# Substitutions in an antibody Fv against a bacterial DUF4387 domain-containing protein

Target, a bacterial DUF4387 domain-containing protein: MTQLSEVATDIRSKNAGPFWITVDVFLPDEETYHRATTSSLTDPLAIGAQFSVDPDHIRVFPLPELRVIKISLPRPRAQGSRGERDMHAGQQFVPLLGIHIGS

Starting Fv, with heavy chain (HC) and light chain (LC) each numbered sequentially: VH: EVQLVESGGGLVKPGGSLRLSCAASGFNIGRKQMHWVRQTPEKRLEWVATIRMENGYTYFPDSVKGRFTISRDNAKNSLYLQMNSLRAEDTAVYYCARLLRIAPPYPDHNNDVWGQGTTVTVSS VL: DIVMTQTPLSLSVTPGQPASISCKSSQRLVFPNDTTLLNWYLQKPGQSPQLLIYYVSKRFSGVPDRFSGSGSGTDFTLKISRVEAEDVGVYYCMQVNEFPFTFGGGTKVEIK

This is the structural model for those sequences.
């Protein structure tokens, strides 16, 4: 079983306003991209479980021409709350690193 | 009343094609996910297709991948299964379904609803 | 693919007696955050499958409390505390943790 962290060429997250984040997952080739699109990475239920957010608020946008999977979700904690340690959302993708993309 | 009604089954020779239809009433299929599940003459259940309504992405098991296509028509509130290069082992009752898939505490906006099925027989 | 194996293949039960059906997965169903998405269905003669249990142990709306589900990891069980005539049919487990979704082979329950 191959984890996302082992195959993605880059994973970036950023704020999309104070209540939302986006995560971009960059894949190295067409084969890996297709494996990722048929994995839990594109499953809002699995994403929501990892982030503790309602899957109904998660959007997944495959960008096949770029071999990118874009995920939009509510922030698990509001930006700047006392419980949040990453004010810039740069580490918000960490829950995805353990998702298996199959073999 | 929430209902799913399949149609389009029949007898077809190996290598042939059929298109199954599923008409939904009592709810809008343009939400989350819809599925096709088949039941063989031996009463085994096999999942054969899923479409995610939010992005149109589709999923298939290896047994039908490349031969089957799933699609929808939101204006007709209908789901379709295009089956090509049919084989004897594709003989089954085909169900259109909305499957319950939920991890508490979040509500799943899908119910668990199955149609009555449509029979596909692939035989010389 | 996750293979789901049901035992027994059939049960013949005296009315009012308990029944137990086992479902074993070829790998752990713990995806992600220890989430286990296992459903149980009953298909009565001449009918489509109907959901009994979801999320391992949650009864679906309208399902009598004589049905219960349990298990974790790879081992799951459906129990019927007192079998009634209306419980006759084929029982299936189904994992919906990951694609491809897979069913057990079925367990036929009959009344003696």
């Amino acid at each position: 079983m191959t984890q996302l962290s082992e195959v993605a060429t880059d994973i970036r997250s950023k704020n999309a306003g104070p209540f939302w984040i986006t995560v971009d997952v960059f894949l190295p080739d067409e084969e890996t991209y297709h494996r990722a699109t048929t994995s839990s990475l594109t499953d809002p239920l699995a994403i929501g479980a990892q982030f503790s957010v309602d899957p109904d608020h998660i959007r997944v946008f495959p960008l096949p021409e770029l071999r990118v999977i874009k995920i939009s979700l509510p922030r698990p904690r509001a930006q700047g709350s006392r419980g949040e340690r990453d004010m810039h959302a740069g580490q918000q993708f960490v829950p995805l690193l353990g998702i298996h993309i199959g073999s | 009343e929430v209902q799913l009604v399949e149609s389009g089954g029949g007898l077809v020779k190996p290598g042939g094609s059929l298109r199954l239809s599923c008409a939904a009433s009592g709810f809008n299929i343009g939400r989350k996910q819809m599925h096709w599940v088949r039941q063989t003459p031996e009463k085994r259940l096999e999942w054969v297709a899923t479409i995610r309504m939010e992005n149109g992405y589709t999923y298939f098991p290896d047994s039908v991948k490349g031969r089957f296509t799933i699609s929808r028509d939101n204006a007709k509130n209908s789901l379709y299964l295009q089956m090509n290069s049919l084989r004897a082992e594709d003989t089954a009752v085909y169900y259109c379904a909305r499957l319950l898939r939920i991890a508490p505490p979040y509500p799943d906006h899908n119910n668990d609803v199955w149609g009555q099925g449509t029979t596909v027989t692939v035989s010389s | 693919d996750i293979v789901m194996t049901q035992t027994p293949l059939s049960l013949s039960v005296t009315p009012g007696q308990p029944a137990s059906i086992s479902c074993k997965s070829s790998q752990r169903l713990v995806f992600p955050n220890d989430t286990t998405l296992l459903n149980w269905y009953l298909q009565k003669p001449g009918q489509s499958p109907q959901l009994l249990i979801y999320y391992v142990s949650k009864r679906f709306s309208g399902v009598p409390d004589r049905f219960s589900g349990s298990g974790s990891g790879t081992d799951f069980t459906l129990k019927i505390s007192r079998v009634e005539a209306e419980d006759v049919g084929v029982y299936y487990c189904m994992q919906v943790n990951e694609f491809p979704f897979t069913f057990g082979g079925g367990t036929k329950v009959e009344i003696k």

All structures and binding outcomes here come from prediction, and none has been measured.

## LC L37F

With LC L37F, predicted binding comes out weaker than for the starting design, which remains the incumbent. Leu37, in CDR-L1, rests against target Leu45. Phenylalanine is also hydrophobic, but the candidate has no reliable modelled pose, so poor fit of the larger, flatter ring is only an inference.

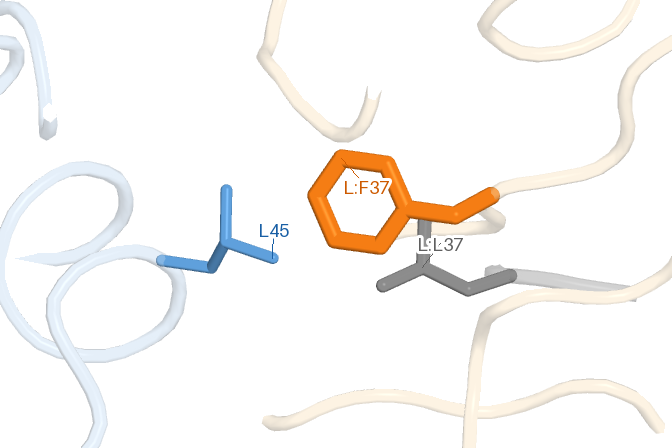
LC L37F beside target Leu45, with the old side chain in gray, the new one in orange and the target in blue. Dashes in these pictures mark polar contacts in a single prediction; a bond that most other predictions lack is treated as absent in the text.

## LC F31T

Introduced into this binder, LC F31T is a predicted setback for binding. The Phe31 ring in CDR-L1 lies against target Ala46, and with threonine the complex cannot be placed with confidence. A short, partly polar side chain probably covers this nonpolar spot on the helix less well.

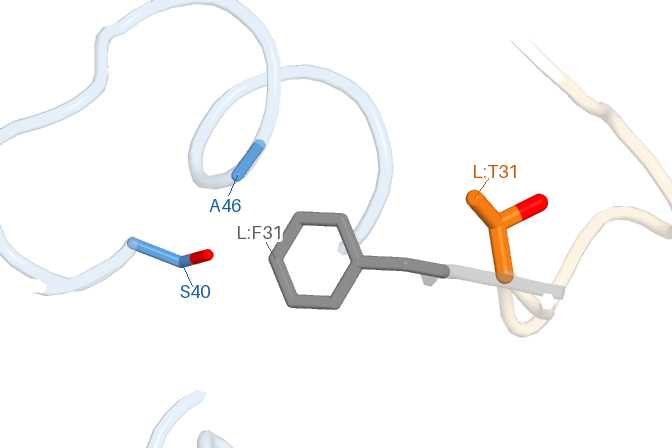
LC F31T laid onto the incumbent's pose, with target Ser40 and Ala46.

## HC A103R

The HC A103R candidate's modelled binding underperforms the incumbent's. Ala103, in CDR-H3, only grazes target Leu45. Arginine brings a charge toward that hydrophobic side chain, which may be unfavorable, though no dependable pose shows where it ends up.

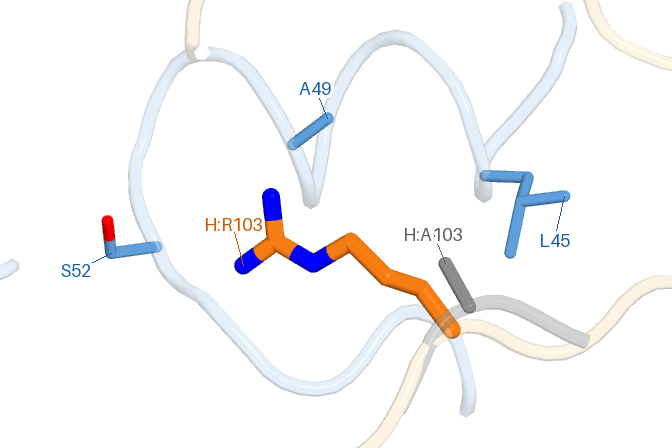
HC A103R with target Leu45, Ala49 and Ser52.

## HC Y106G

The HC Y106G candidate's predicted affinity sinks below the incumbent's. Tyr106, in CDR-H3, hydrogen-bonds to the backbone of target Ser52 and Val53 and lies along target Val53, Asp54 and Pro55. Glycine has no side chain to do this work and also makes loops more flexible. Either effect could explain why no convincing pose emerges.

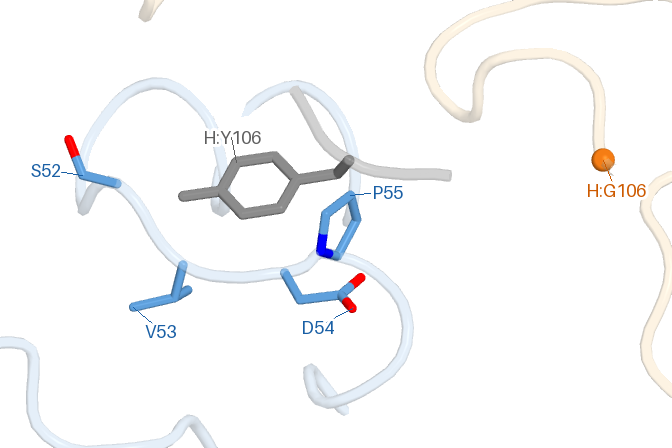
HC Y106G overlaid on the incumbent's pose, with target Ser52, Val53, Asp54 and Pro55.

## LC N33E

With LC N33E, computed binding is weaker than for the incumbent. Asn33, in CDR-L1, touches target Ala49 and hydrogen-bonds to its backbone. Glutamate is longer and charged, and it lacks the amide's hydrogen-bond donor, so it plausibly cannot keep that bond. The candidate's pose is too uncertain to confirm this.

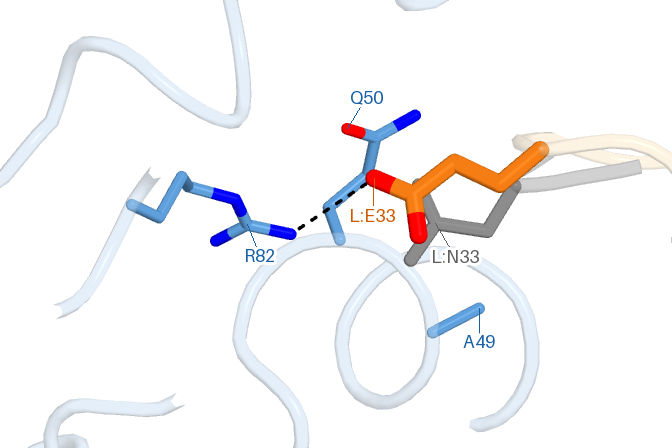
LC N33E with target Ala49, Gln50 and Arg82.

## HC A103E

HC A103E is expected to set binding back. Alanine's light touch on target Leu45 gives way to a complex with no trustworthy pose. Both charges have now fared poorly at this position, which suggests that the cost lies in putting a charge of either sign beside a nonpolar surface.

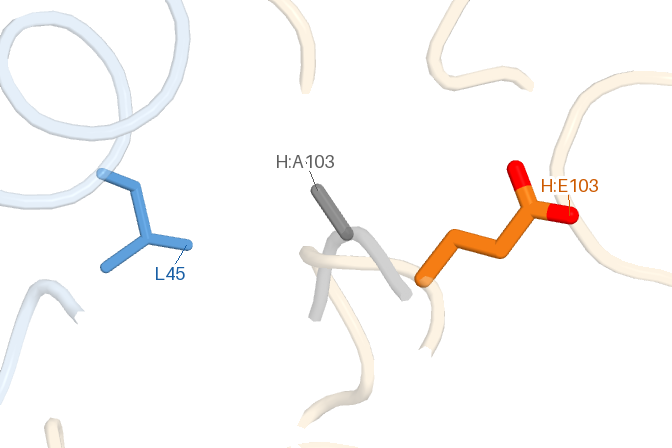
HC A103E beside target Leu45.

## HC E54L

In the prediction, the HC E54L candidate binds less well than the incumbent. Glu54, in CDR-H2, makes only marginal contact with target Pro44, and the leucine version yields no settled pose. So faint a contact does not explain the loss.

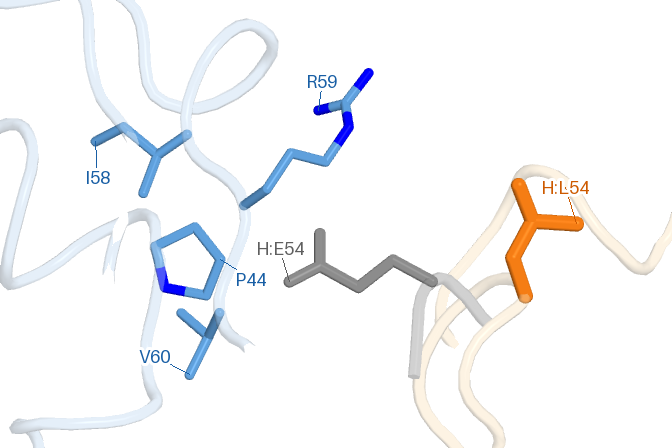
HC E54L placed on the incumbent's pose, with target Pro44, Ile58, Arg59 and Val60.

## HC Y57L

The HC Y57L candidate's predicted affinity rises far above the incumbent's. Tyr57, in CDR-H2, sits against target Thr37 and hydrogen-bonds to it. Leucine gives up that bond and settles against target Thr42 and Pro62. The compact, branched side chain seems to fit the threonine methyl and proline ring well enough to outweigh a lost hydrogen bond. This candidate becomes the incumbent.

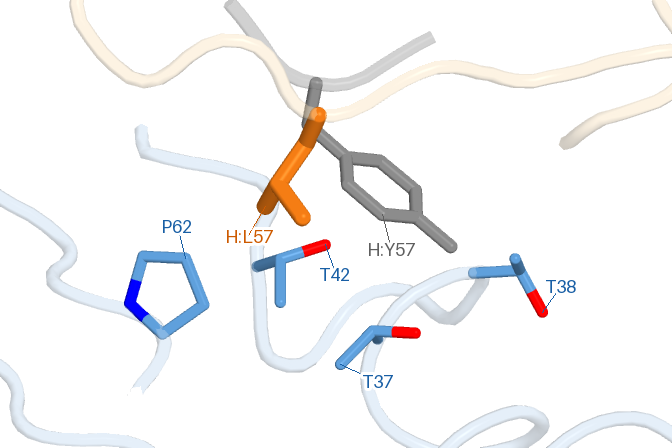
HC Y57L with target Thr37, Thr38, Thr42 and Pro62.

## LC F31P

With LC F31P, modelled binding comes out far weaker than for the new incumbent, in which Phe31 covers target Leu45 and Ala46. Proline removes the aromatic ring and constrains the CDR-L1 backbone, and no reliable pose remains. Taken with the threonine result, this points to a need for a broad hydrophobic face here.

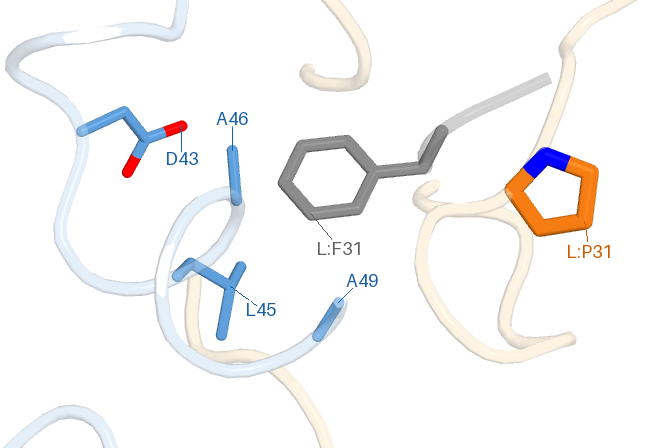
LC F31P laid onto the incumbent's pose, with target Asp43, Leu45, Ala46 and Ala49.

## HC R52I

Introduced into this binder, HC R52I is a neutral change for predicted binding. Arg52, in CDR-H2, merely brushes target Thr42 and Pro44, and isoleucine does the same. Elsewhere, LC Phe99 comes into contact with target Asp43, with no evident net benefit. The substitution is not carried forward.

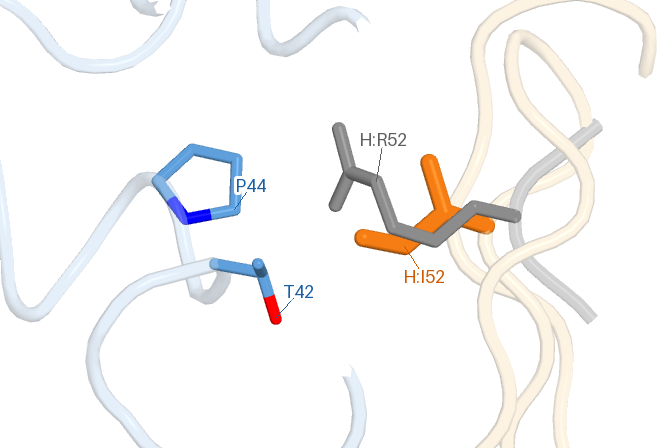
HC R52I with target Thr42 and Pro44.

## HC R52N

The HC R52N candidate's computed binding outperforms the incumbent's. Where arginine skims target Thr42 and Pro44, asparagine skims only Pro44, so the contacts do not account for the gain. Removing the charge seems insufficient, since isoleucine does that too; a small polar residue may simply sit more comfortably here. The incumbent now carries HC R52N and Y57L.

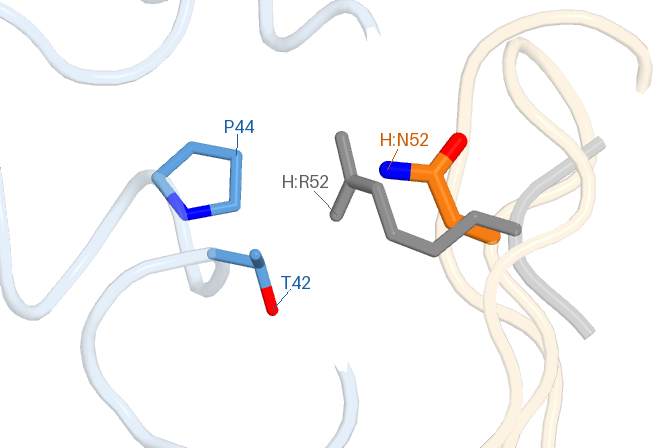
HC R52N with target Thr42 and Pro44.

## HC N55D and LC N33M

The candidate pairing HC N55D with LC N33M drops below the incumbent in expected affinity. HC Asn55, in CDR-H2, hydrogen-bonds to the backbone of target Val60 and leans on target Pro62, whereas aspartate hardly reaches Val60. LC Met33 trades asparagine's bond to the target Ala49 backbone for contact with target Gln50.

Other residues shift too. HC Gln33 gains a hydrogen bond to target Asp43 and contact with target Leu45, HC Asn52 bonds to the target Thr42 backbone, and LC Leu37 leaves target Leu45. The lost asparagine bonds probably outweigh the gains, but neither substitution can be blamed alone.

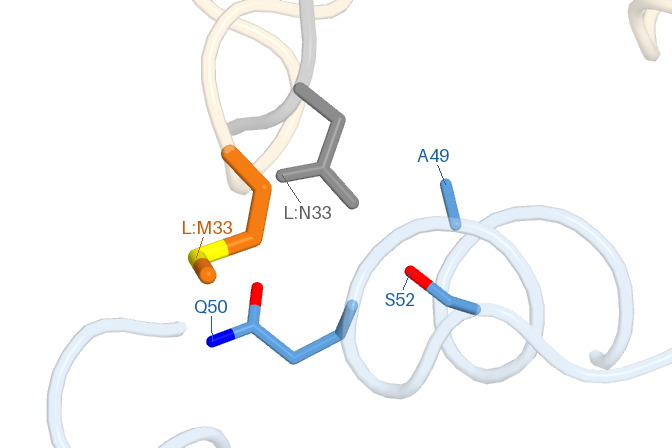
LC N33M with target Ala49, Gln50 and Ser52.

## HC Y59L

With HC Y59L, predicted binding is about equal to the incumbent's. Tyr59, in CDR-H2, rests on target Thr38 and hydrogen-bonds to target Thr42. Leucine keeps only the Thr38 contact, which suggests that the hydrogen bond adds little overall. The incumbent retains tyrosine.

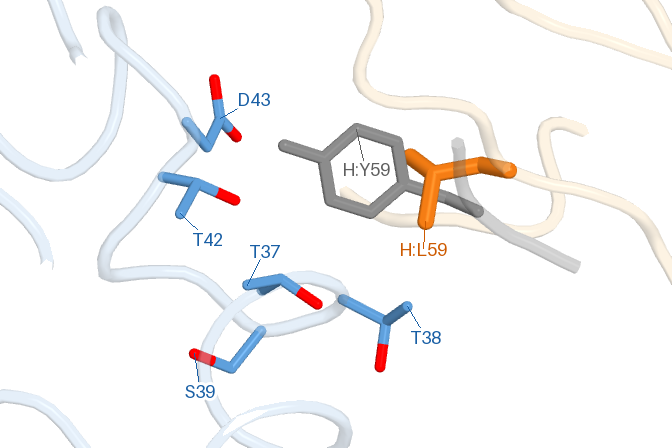
HC Y59L with target Thr37, Thr38, Ser39, Thr42 and Asp43.

## HC A103Y and LC F99K

Introduced together, HC A103Y and LC F99K are a predicted improvement for binding. HC Ala103 has no stable target contact in the incumbent, while tyrosine lies against target Leu45, Ala49 and Pro55 and hydrogen-bonds to the backbone of Leu45 and Ala49. In CDR-L3, LC Phe99 touches target Asp43, but lysine finds no lasting partner. LC Leu37 also loses its contact with target Leu45.

Unlike arginine or glutamate, tyrosine offers an uncharged ring for the nonpolar patch and a hydroxyl for the backbone. That makes it a plausible contributor, although no candidate separates the two substitutions. Both pass into the incumbent.

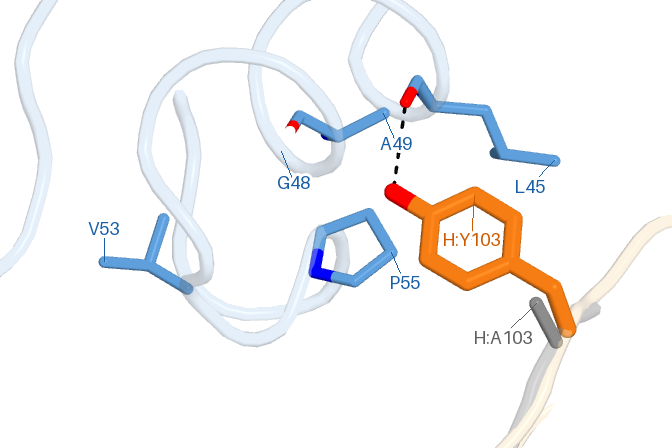
HC A103Y with target Leu45, Gly48, Ala49, Val53 and Pro55.

## HC N55I

The HC N55I candidate's modelled binding falls short of the incumbent's. Isoleucine keeps asparagine's contact with target Pro62 and presses against target Val60, but the hydrogen bond to the Val60 backbone is gone. Hydrophobic contact apparently cannot compensate for leaving a polar backbone group without its partner.

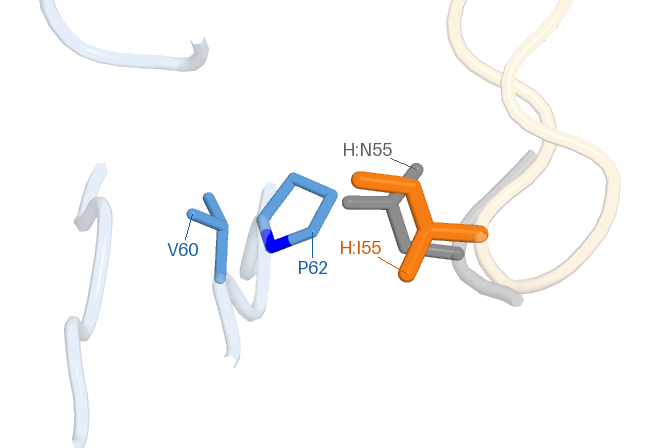
HC N55I with target Val60 and Pro62.

## HC N55M and HC R101Y

Predicted affinity for the candidate carrying HC N55M and HC R101Y sinks far below the incumbent's. Methionine removes the amide at the site that bonds to the target Val60 backbone and touches target Pro62. Arg101, in CDR-H3, forms a salt bridge with target Asp43 and lies against target Leu45, and tyrosine cannot supply that charge. Both polar interactions are probably lost, but the pose is unreliable and each substitution's share is unknown.

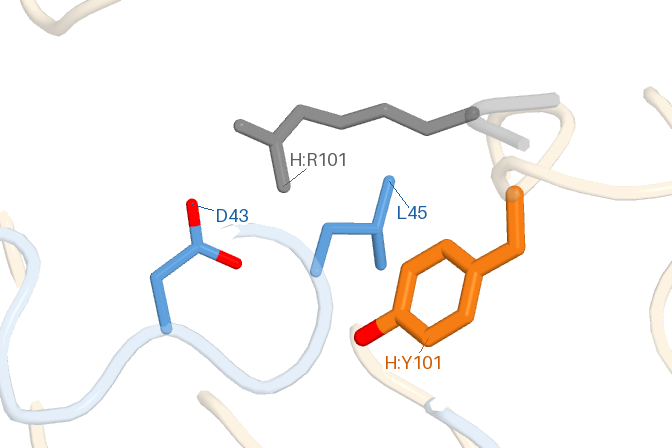
HC R101Y overlaid on the incumbent's pose, with target Asp43 and Leu45.

## HC H109Y

With HC H109Y, computed binding stays about level with the incumbent's. His109, in CDR-H3, sits against target Asp56. Tyrosine preserves that contact and adds a hydrogen bond to target Asp54, which may do little more than replace a bond to water. Histidine stays.

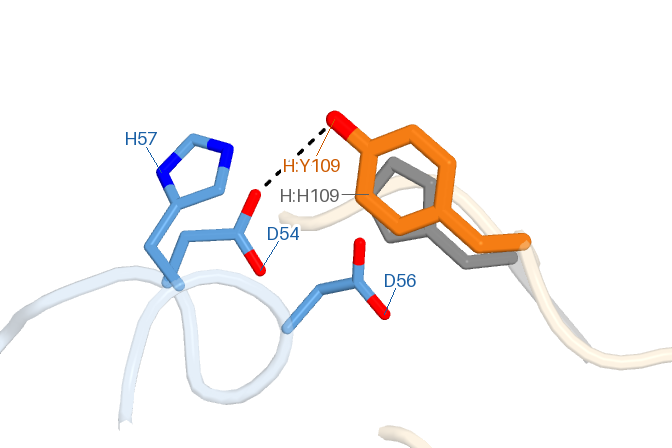
HC H109Y with target Asp54, Asp56 and His57.

## HC R52N, Y57L and A103Y with LC F99K

The best design overall carries these four substitutions. It is predicted to bind far better than the starting Fv, and its interface is modelled with confidence.

Its sequence: VH: EVQLVESGGGLVKPGGSLRLSCAASGFNIGRKQMHWVRQTPEKRLEWVATINMENGLTYFPDSVKGRFTISRDNAKNSLYLQMNSLRAEDTAVYYCARLLRIYPPYPDHNNDVWGQGTTVTVSS VL: DIVMTQTPLSLSVTPGQPASISCKSSQRLVFPNDTTLLNWYLQKPGQSPQLLIYYVSKRFSGVPDRFSGSGSGTDFTLKISRVEAEDVGVYYCMQVNEKPFTFGGGTKVEIK

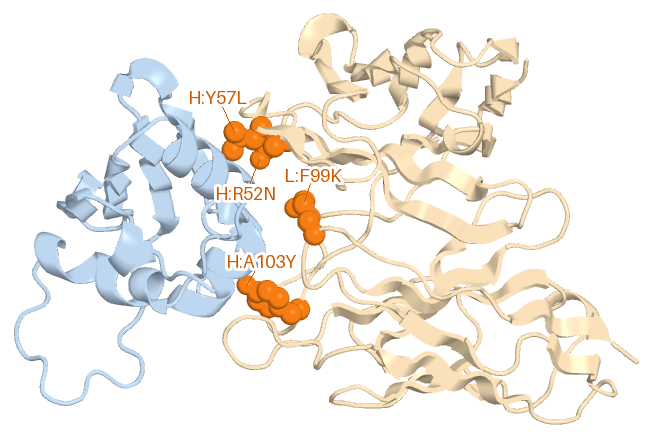
The whole final complex, with the target in pale blue, the binder in pale orange, and HC Asn52, Leu57 and Tyr103 and LC Lys99 as orange spheres.

## What the predictions favor

The predictions favor aromatic side chains over the target surface from Leu45 to Pro55. LC Phe31 covers target Leu45, Ala46 and Ala49, with LC Pro32 alongside, while HC Tyr103 and Tyr106 combine ring contact with hydrogen bonds to the target backbone. The support for HC Tyr103 comes only in combination with LC Lys99.

In CDR-H2, they favor leucine at HC 57, which finally sits among target Thr37, Thr42 and Pro62, and a small polar asparagine at HC 52. Asparagine also suits HC 55 and LC 33, where it bonds to the backbone of target Val60 and Ala49 respectively. HC Arg101 and Glu54 appear worth keeping, since in the final model they form salt bridges with target Asp43 and Arg59 respectively. HC Arg31 also lies near target Arg59, a possible repulsion that remains untested. HC 59 accepts leucine and HC 109 accepts tyrosine with little predicted effect.

The changes to avoid, on these predictions, are removing the rings at LC 31 or HC 106, placing a charge at HC 103, replacing the backbone-bonding asparagines and, at least in the starting design, enlarging LC Leu37 to phenylalanine or exchanging HC Glu54 for leucine.